# Designing a nanobody against a DUF695 protein

The target is a DUF695 domain-containing protein from Mucilaginibacter.

Target sequence, possibly a single domain of the protein: MDKRDNLLNKIKACGFPEKEVFVSVAEFFDGNDDDGSIGCNIFPDPPSLNEFRDTLETITKDSRTDIIYVRIADIEDGDWFYTDTVYIAGDYTLEEIEEKFAPLKPDEVYKGLIYSKPSNIPSLKDGSIGYSVWWD

Starting nanobody, numbered sequentially along the chain: EVQLVESGGGLVQAGESLRLSCAASGSPIAGLPVGWYRQPPGKQREGVAAIKSTGRILYAESVKGRFAISKANAKNTVYLQMNSLRPEDTAVYYCKVFINYKWYWGQGTQVTVSS

In silico complex, binder last:
């Protein structure tokens, strides 16, 4: 069973689309070769899929990062699943998140989780602040 | 079925103006991200102007101050006003709309600017 089918089964089992479904950075990128799966409307030129992967993996490994998850927005009409939002929490200010994500050219960064919380996202550590990084 | 039809292209002299229209059918475009792209002869397609779903307007540096993108939601149409045209603006111009996580492109309209 290929990696797309495995992830699709997980997404559906979590209740997509009736419930919000978030997956790890590793799950979103492992087996993903679809440049349209993230940041596809960035003007004038989107970063490559590899630039998204490398940047998000680096942020995942940062000691200040508590959690980082990728929101599944759509599962149809592409080789891979579509995301428009990364949820990140850690020992960061809004300005630090804006700076860390600037190479990925997000449209907005919001303090907090701007969607219904899925059951699989753990509680934040003390002092950890969550942010929703959104691409239009 | 969603369709986008560009019009308004043509042959003009340097320094003149043109207005491009992109009429959308099959879905409303109010609140959706829209844009204009162009493909110069022998070059890759490049972004010209965009309106984000938030209303934020973006331009390529080469067209800032000369081009204006707009959207008339009641007419379901995206416009590109092109002033002070230069020979390097010569290209096929395409509109793009992002609807339900899918891109729709028009067929393109040719703009040719002679010196």
């Amino acid at each position: 069973m290929d990696k797309r089918d495995n992830l699709l089964n997980k997404i559906k089992a979590c209740g997509f689309p009736e419930k919000e479904v978030f997956v790890s950075v590793a799950e979103f990128f492992d087996g993903n070769d679809d440049d349209g799966s993230i940041g596809c409307n960035i003007f004038p030129d989107p970063p490559s899929l590899n630039e998204f992967r490398d940047t998000l993996e680096t942020i995942t490994k940062d000691s200040r990062t508590d959690i980082i998850y990728v929101r599944i927005a759509d599962i149809e009409d592409g080789d891979w699943f579509y995301t428009d939002t990364v949820y990140i929490a850690g020992d960061y200010t809004l300005e630090e998140i804006e700076e860390k994500f600037a190479p990925l050219k997000p449209d907005e960064v919001y303090k907090g989780l701007i969607y219904s919380k899925p059951s699989n996202i753990p509680s934040l550590k003390d002092g950890s602040i969550g942010y929703s990084v959104w691409w239009d | 079925e969603v369709q986008l039809v560009e019009s308004g292209g043509g042959l003009v002299q340097a320094g003149e103006s043109l207005r491009l229209s992109c009429a959308a059918s099959g879905s409303p475009i109010a609140g959706l991200p829209v844009g204009w792209y162009r493909q110069p002869p022998g070059k890759q397609r490049e972004g010209v102007a965009a309106i984000k779903s938030t209303g934020r307007i973006l331009y390529a540096e080469s067209v800032k101050g000369r081009f204006a993108i707009s959207k008339a939601n009641a007419k379901n149409t995206v416009y590109l006003q092109m002033n002070s045209l230069r020979p390097e603006d010569t290209a096929v111009y395409y509109c793009k709309v992002f609807i339900n996580y899918k891109w729709y492109w028009g067929q393109g309209t040719q703009v040719t600017v002679s010196s």

Every structure and binding outcome here comes from computation rather than measurement.

## Round 1: P33R and Y101V

What happens when the nanobody takes on P33R in CDR1 and Y101V in CDR3?

Prediction: The pair is predicted to be harmful. Originally, Pro33 rests against target Asp136, and Tyr101 against target Ala73, Asp74 and Tyr82. The variant has no reliable placement, so neither change can be singled out. The starting design stays.

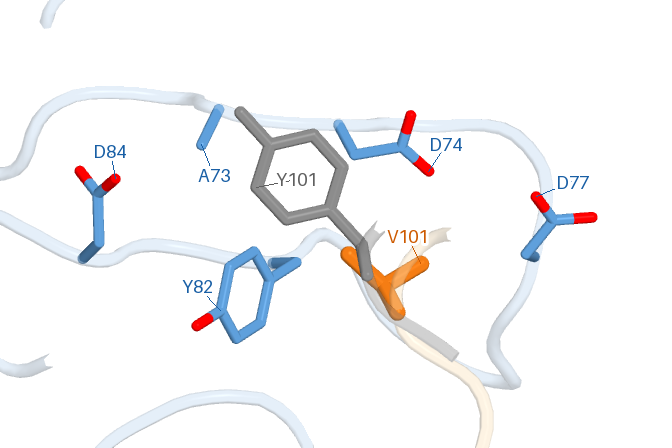
Y101V beside target Ala73, Asp74 and Tyr82, with the old side chain gray, the new one orange and target residues blue. Each close-up shows one of several predicted models, with close polar atoms joined by dashes; the text counts only contacts that most of the models share.

## Round 2: K96T

Does it matter if K96T removes a positive charge from CDR3?

Prediction: It is expected to be harmless, but no improvement. Lys96 only grazes target Cys40 and Asn41, so there is probably little to lose. Thr96 makes no lasting contact, while the nanobody's Tyr37 comes to rest on target Phe43. The change is not kept.

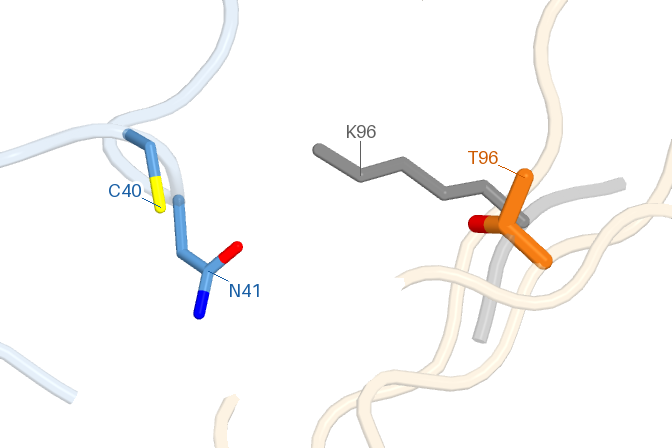
K96T near target Cys40 and Asn41.

## Round 3: S53A

What follows when S53A takes a hydroxyl out of CDR2?

Prediction: This is predicted to be harmful. Ser53 hydrogen-bonds to target Asp136 through both backbone and side chain, and the alanine variant cannot be placed with confidence. A hydroxyl is a good partner for a carboxylate, and its loss is the likely cost. Ser53 stays.

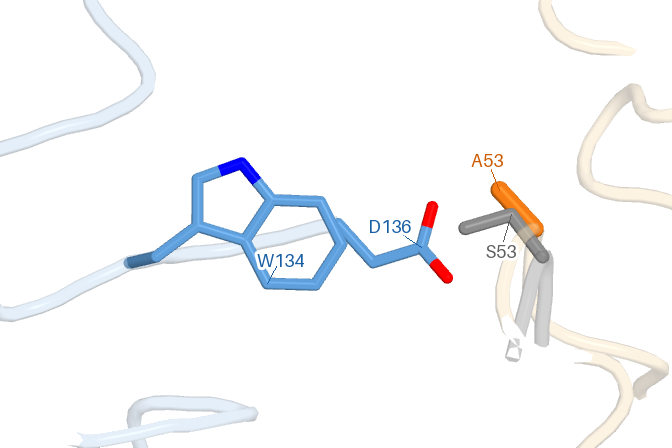
S53A beside target Trp134 and Asp136.

## Round 4: K96H

How does a ring fare at position 96, with K96H?

Prediction: Histidine comes out as harmless in the model, with no advantage. Lysine's faint contact with target Cys40 and Asn41 disappears, and the nanobody's Thr54 leaves target Trp134. Neither contact seems to matter much here, and the starting design remains the best design so far.

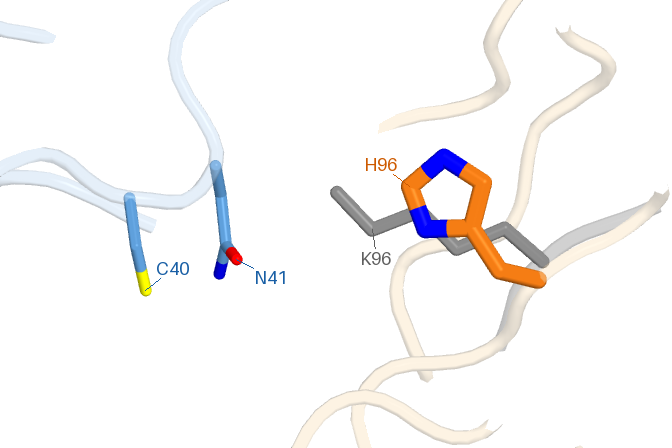
K96H near target Cys40 and Asn41.

## Round 5: W103E

What does W103E do, trading a large aromatic for an acid in CDR3?

Prediction: It is predicted to be helpful. Trp103 lies against target Cys40 and hydrogen-bonds to Asn41, whereas Glu103 just brushes them, and Thr54 loses target Trp134. The contacts do not explain the gain, though a flexible polar side chain may suit this edge better. W103E is carried forward in the best design so far.

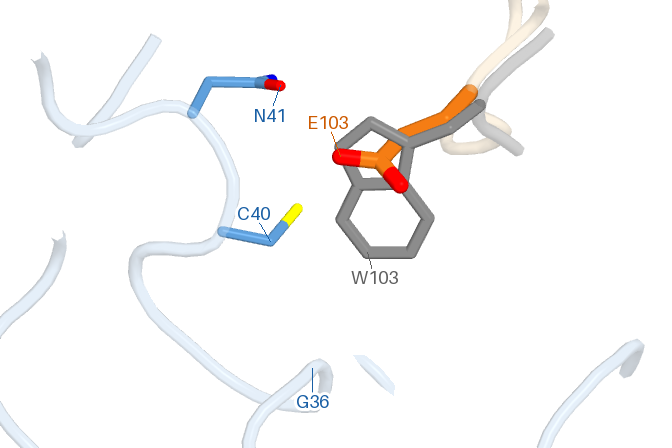
W103E with target Gly36, Cys40 and Asn41.

## Round 6: R56A and E103F

What if R56A shortens a CDR2 side chain while E103F puts an aromatic at 103?

Prediction: Together they are predicted to be very harmful. In the best design so far, Arg56 forms a salt bridge with target Asp107, and Glu103 skims target Cys40 and Asn41. The variant finds no dependable pose. The missing charge, the added ring or both could be responsible, and neither change is kept.

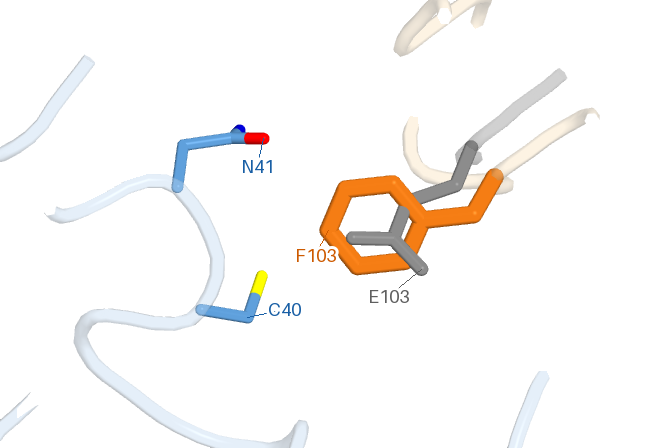
E103F beside target Cys40 and Asn41.

## Round 7: K52H and L58F

How does CDR2 respond to K52H with L58F?

Prediction: The modelled effect is very harmful. Lys52 hydrogen-bonds to the backbone of target Asn41, forms a salt bridge with Asp107 and leans on Asp136. Leu58 sits against target Phe43. The variant's placement is uncertain. Histidine lacks lysine's reach and reliable charge, but phenylalanine could also crowd its neighbor. Both changes are dropped.

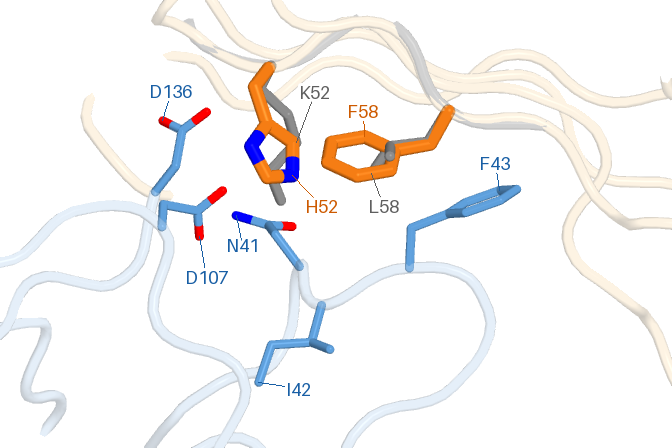
K52H and L58F, laid onto the earlier design's pose, with target Asn41, Phe43, Asp107 and Asp136.

## Round 8: I99R

What comes of adding a positive charge to CDR3 with I99R?

Prediction: The change is predicted to be harmless and brings no gain. Neither Ile99 nor Arg99 holds a contact with the target. Although the target has many acidic residues, a charge without a nearby partner apparently adds little. Ile99 stays.

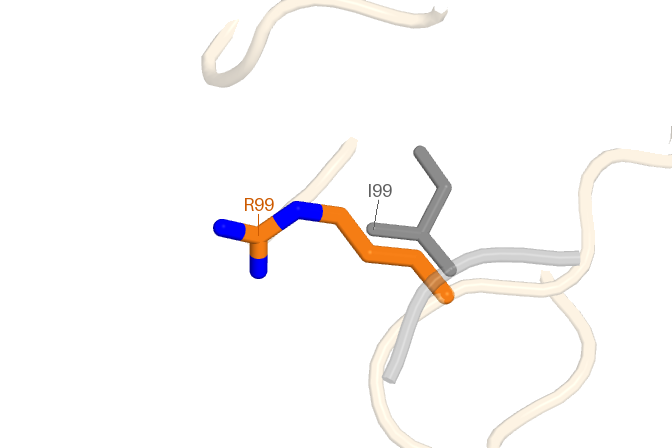
I99R, with no target residue close enough to be drawn.

## Round 9: Y101F

What is the effect of Y101F, which removes only a hydroxyl?

Prediction: Harmless is the computed verdict, with the two designs about level. Phe101 lies against target Ala73, Asp74 and Tyr82, just as tyrosine does. This suggests that the ring does the work and the hydroxyl is dispensable. Tyr101 remains in the best design so far.

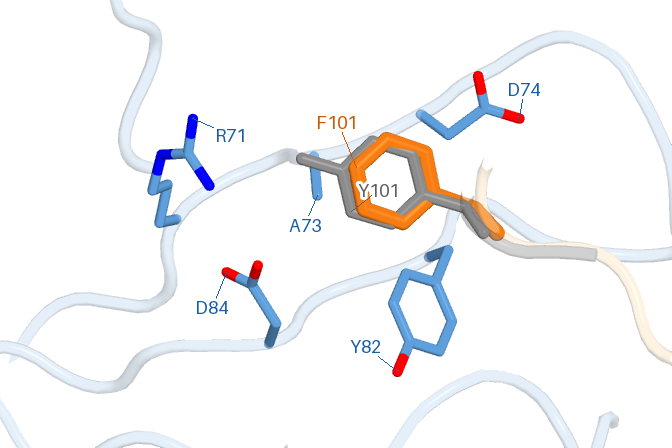
Y101F with target Arg71, Ala73, Asp74, Tyr82 and Asp84.

## Round 10: S53N

How does a larger polar side chain behave in CDR2, with S53N?

Prediction: It is predicted to be very harmful. Asn53 keeps the backbone hydrogen bond to target Asp136, but its side chain merely presses against that residue, without serine's hydrogen bond. Taken with S53A, this suggests that neither smallness nor polarity alone is enough. Ser53 is retained.

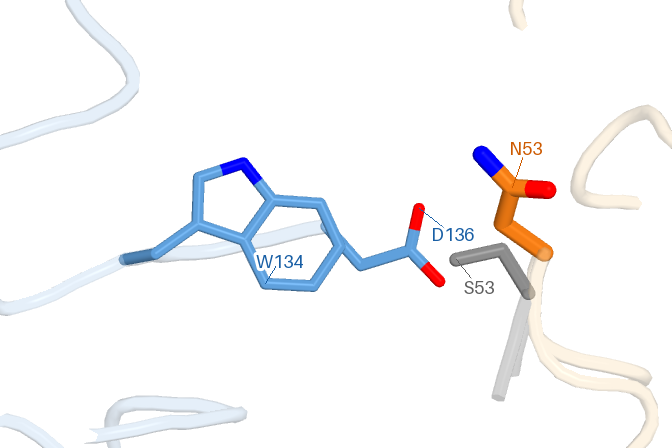
S53N beside target Trp134 and Asp136.

## Round 11: F98L and Y101Q

What happens when F98L and Y101Q replace two CDR3 rings?

Prediction: The combination is expected to be very harmful. Phe98 spans target Cys40, Asn41 and Tyr82, while Leu98 reaches only Asn41. Gln101 keeps target Tyr82 but loses Ala73 and Asp74. Thr54 regains target Trp134, yet the reduced CDR3 coverage probably outweighs that. The loss cannot be divided between the changes, and both are discarded.

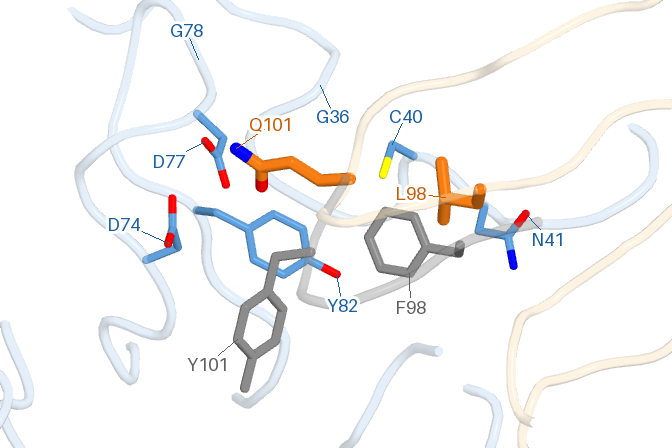
F98L and Y101Q with target Cys40, Asn41, Asp74 and Tyr82.

## Round 12: Y101V

What does Y101V do on its own?

Prediction: Alone, it is predicted to be very harmful. Val101 still meets target Asp74 and Tyr82 but no longer reaches Ala73. Since phenylalanine is tolerated, the site seems to need a broad, flat ring, which a short hydrophobic branch cannot replace. Tyr101 stays.

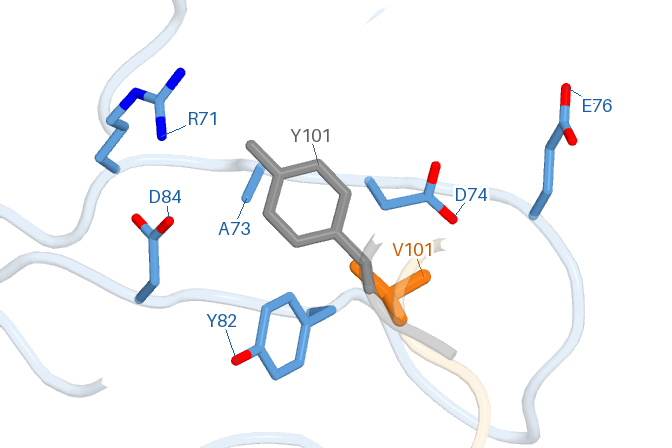
Y101V with target Arg71, Ala73, Asp74 and Tyr82.

## Round 13: R56G

How does the design fare when R56G removes a CDR2 side chain entirely?

Prediction: The model finds this harmful. The salt bridge to target Asp107 goes, and Gly56 has no stable contact. Nearby Lys52 also loses its hydrogen bond to the target's Asn41 backbone and its contact with Asp136. Lost charge and a looser loop may both contribute, so the result is not a clean test of the salt bridge. Arg56 stays.

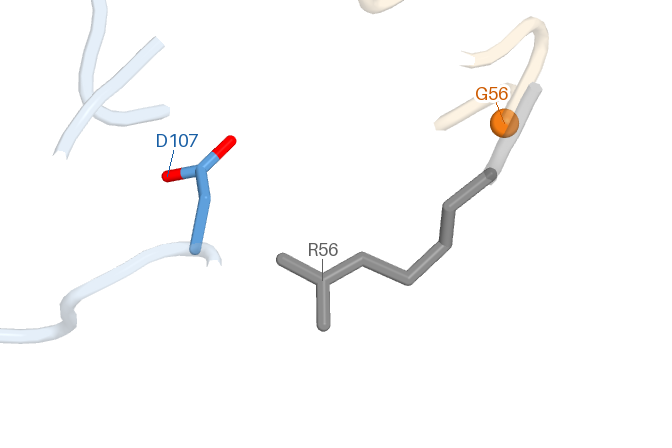
R56G near target Asp107.

## Round 14: Y59E and Y101W

What results from Y59E in CDR2 together with Y101W?

Prediction: The pair is predicted to be harmful. Glu59, like Tyr59, only grazes target Phe43. Trp101 keeps target Ala73, Asp74 and Tyr82 and extends to Asp84, so lost contacts do not account for the decline. Either the new acid or the bigger ring might be the cause, and neither is adopted.

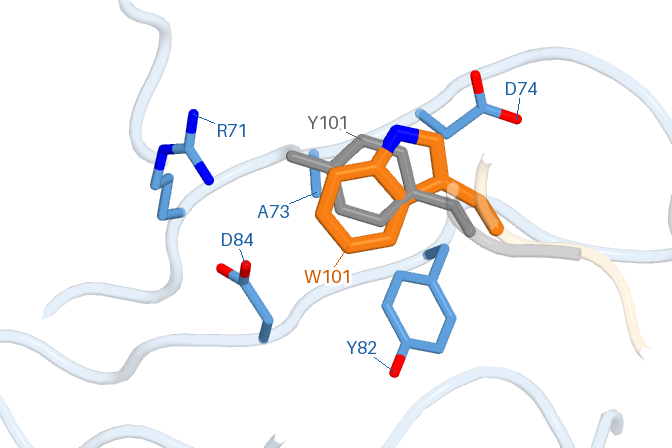
Y101W with target Ala73, Asp74, Tyr82 and Asp84.

## Round 15: E103Q

What does E103Q do by exchanging an acid for an amide?

Prediction: This change is predicted to be helpful. Glu103 hardly meets target Cys40 and Asn41, whereas Gln103 settles against Cys40. A neutral amide of similar size may approach this uncharged loop more easily, because it gives up its surrounding water at less cost. Gln103 joins the best design so far.

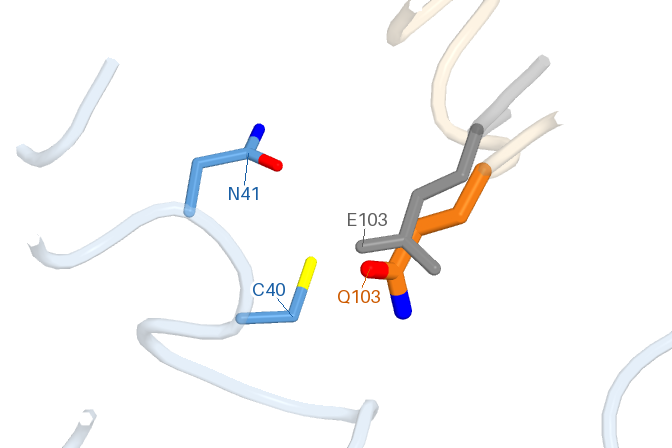
E103Q beside target Cys40 and Asn41.

## Round 16: F98I and Y101N

How do F98I and Y101N work together in CDR3?

Prediction: Their computed effect is very harmful. Ile98 holds only target Asn41, losing Cys40 and Tyr82, and Asn101 holds only Tyr82, losing Ala73 and Asp74. Gln103 gains hydrogen bonds to the target's Cys40 backbone and Asn41, but Lys96 loses its own to the same partners, and Lys102 leaves target Asp77. As in round 11, polar or branched replacements seem unable to stand in for the pair of rings. Neither change is kept.

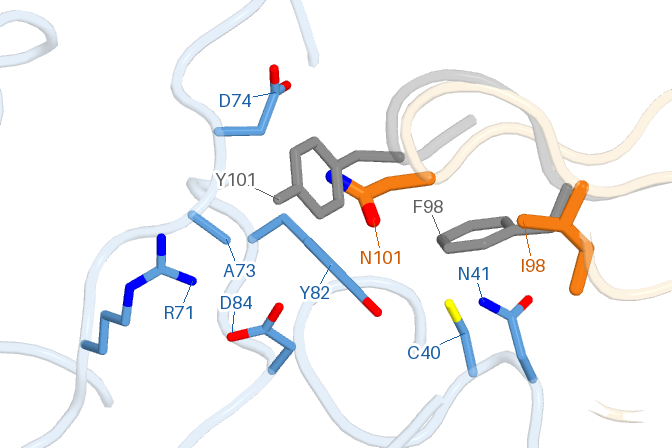
F98I and Y101N with target Cys40, Asn41, Ala73, Asp74 and Tyr82.

## Round 17: K52I

What follows when K52I makes this CDR2 position hydrophobic?

Prediction: It is predicted to be very harmful. Ile52 touches target Asp107 and Asp136 but can form neither lysine's salt bridge to Asp107 nor its hydrogen bond to the Asn41 backbone. Arg56 gains a hydrogen bond to the target's Asp107 backbone, while Lys96 loses its bond to target Cys40. A nonpolar group between acids probably leaves them poorly satisfied. Lys52 stays.

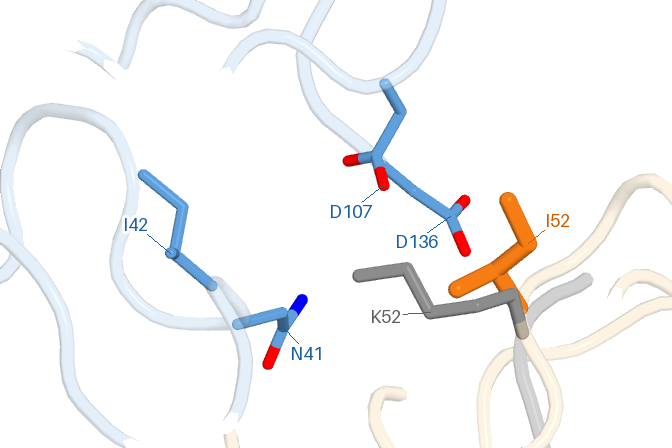
K52I with target Asn41, Ile42, Asp107 and Asp136.

## Round 18: Y59S and K96E

What happens when Y59S accompanies the charge reversal K96E?

Prediction: The two are predicted to be helpful together. Ser59 brushes target Phe43, as tyrosine does. Lys96 hydrogen-bonds to the target's Cys40 backbone and Asn41, while Glu96 only skims Asn41. Gln103 trades its contact with target Cys40 for a hydrogen bond to Asn41, Phe98 gains target Asp136, and Lys102 loses its packing and salt bridge with target Asp77. This mixed rearrangement offers no clear explanation, and neither change can be credited alone. Both are kept.

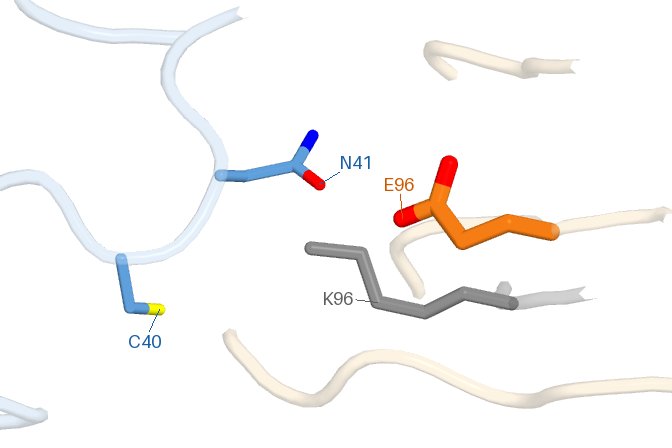
K96E near target Cys40 and Asn41.

## The overall best design

The design from round 18 is the best overall. It carries Y59S, K96E and W103Q, the last reached by way of glutamate. It is predicted to be far better than the start, and its interface is modelled with confidence.

Final nanobody: EVQLVESGGGLVQAGESLRLSCAASGSPIAGLPVGWYRQPPGKQREGVAAIKSTGRILSAESVKGRFAISKANAKNTVYLQMNSLRPEDTAVYYCEVFINYKQYWGQGTQVTVSS

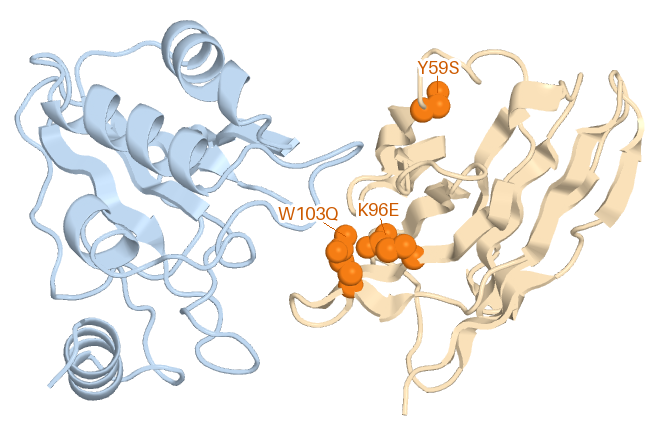
The final complex, with the target pale blue, the nanobody pale orange and side chains that differ from the start as orange spheres.

## What this target wants from a binder

In CDR2, the predictions favor precise polar partners for the target's acids: Lys52 for Asp107 and the Asn41 backbone, and Ser53 for Asp136. They also favor Arg56 over glycine, although its salt bridge is not among the final design's main contacts. The nanobody's Pro33 rests on target Asp136, Ala50 and Leu58 on Phe43, and Thr54 on Trp134, but none is tested alone.

In CDR3, they favor tyrosine or phenylalanine at 101, against the target patch around Ala73, Asp74 and Tyr82. Phe98 covers target Cys40 and Asn41 and appears worth keeping, though it is only ever changed along with 101. At 103, neutral, polar glutamine fares best beside that same loop. Position 96 tolerates several side chains, with Glu96 and Ser59 favored only as a pair.

The predictions argue against removing the charge at 52, the hydroxyl at 53 or the ring at 101. They show no benefit from a charge that lacks a partner, as at 99, and they do not reliably reward a design simply for touching more of the target.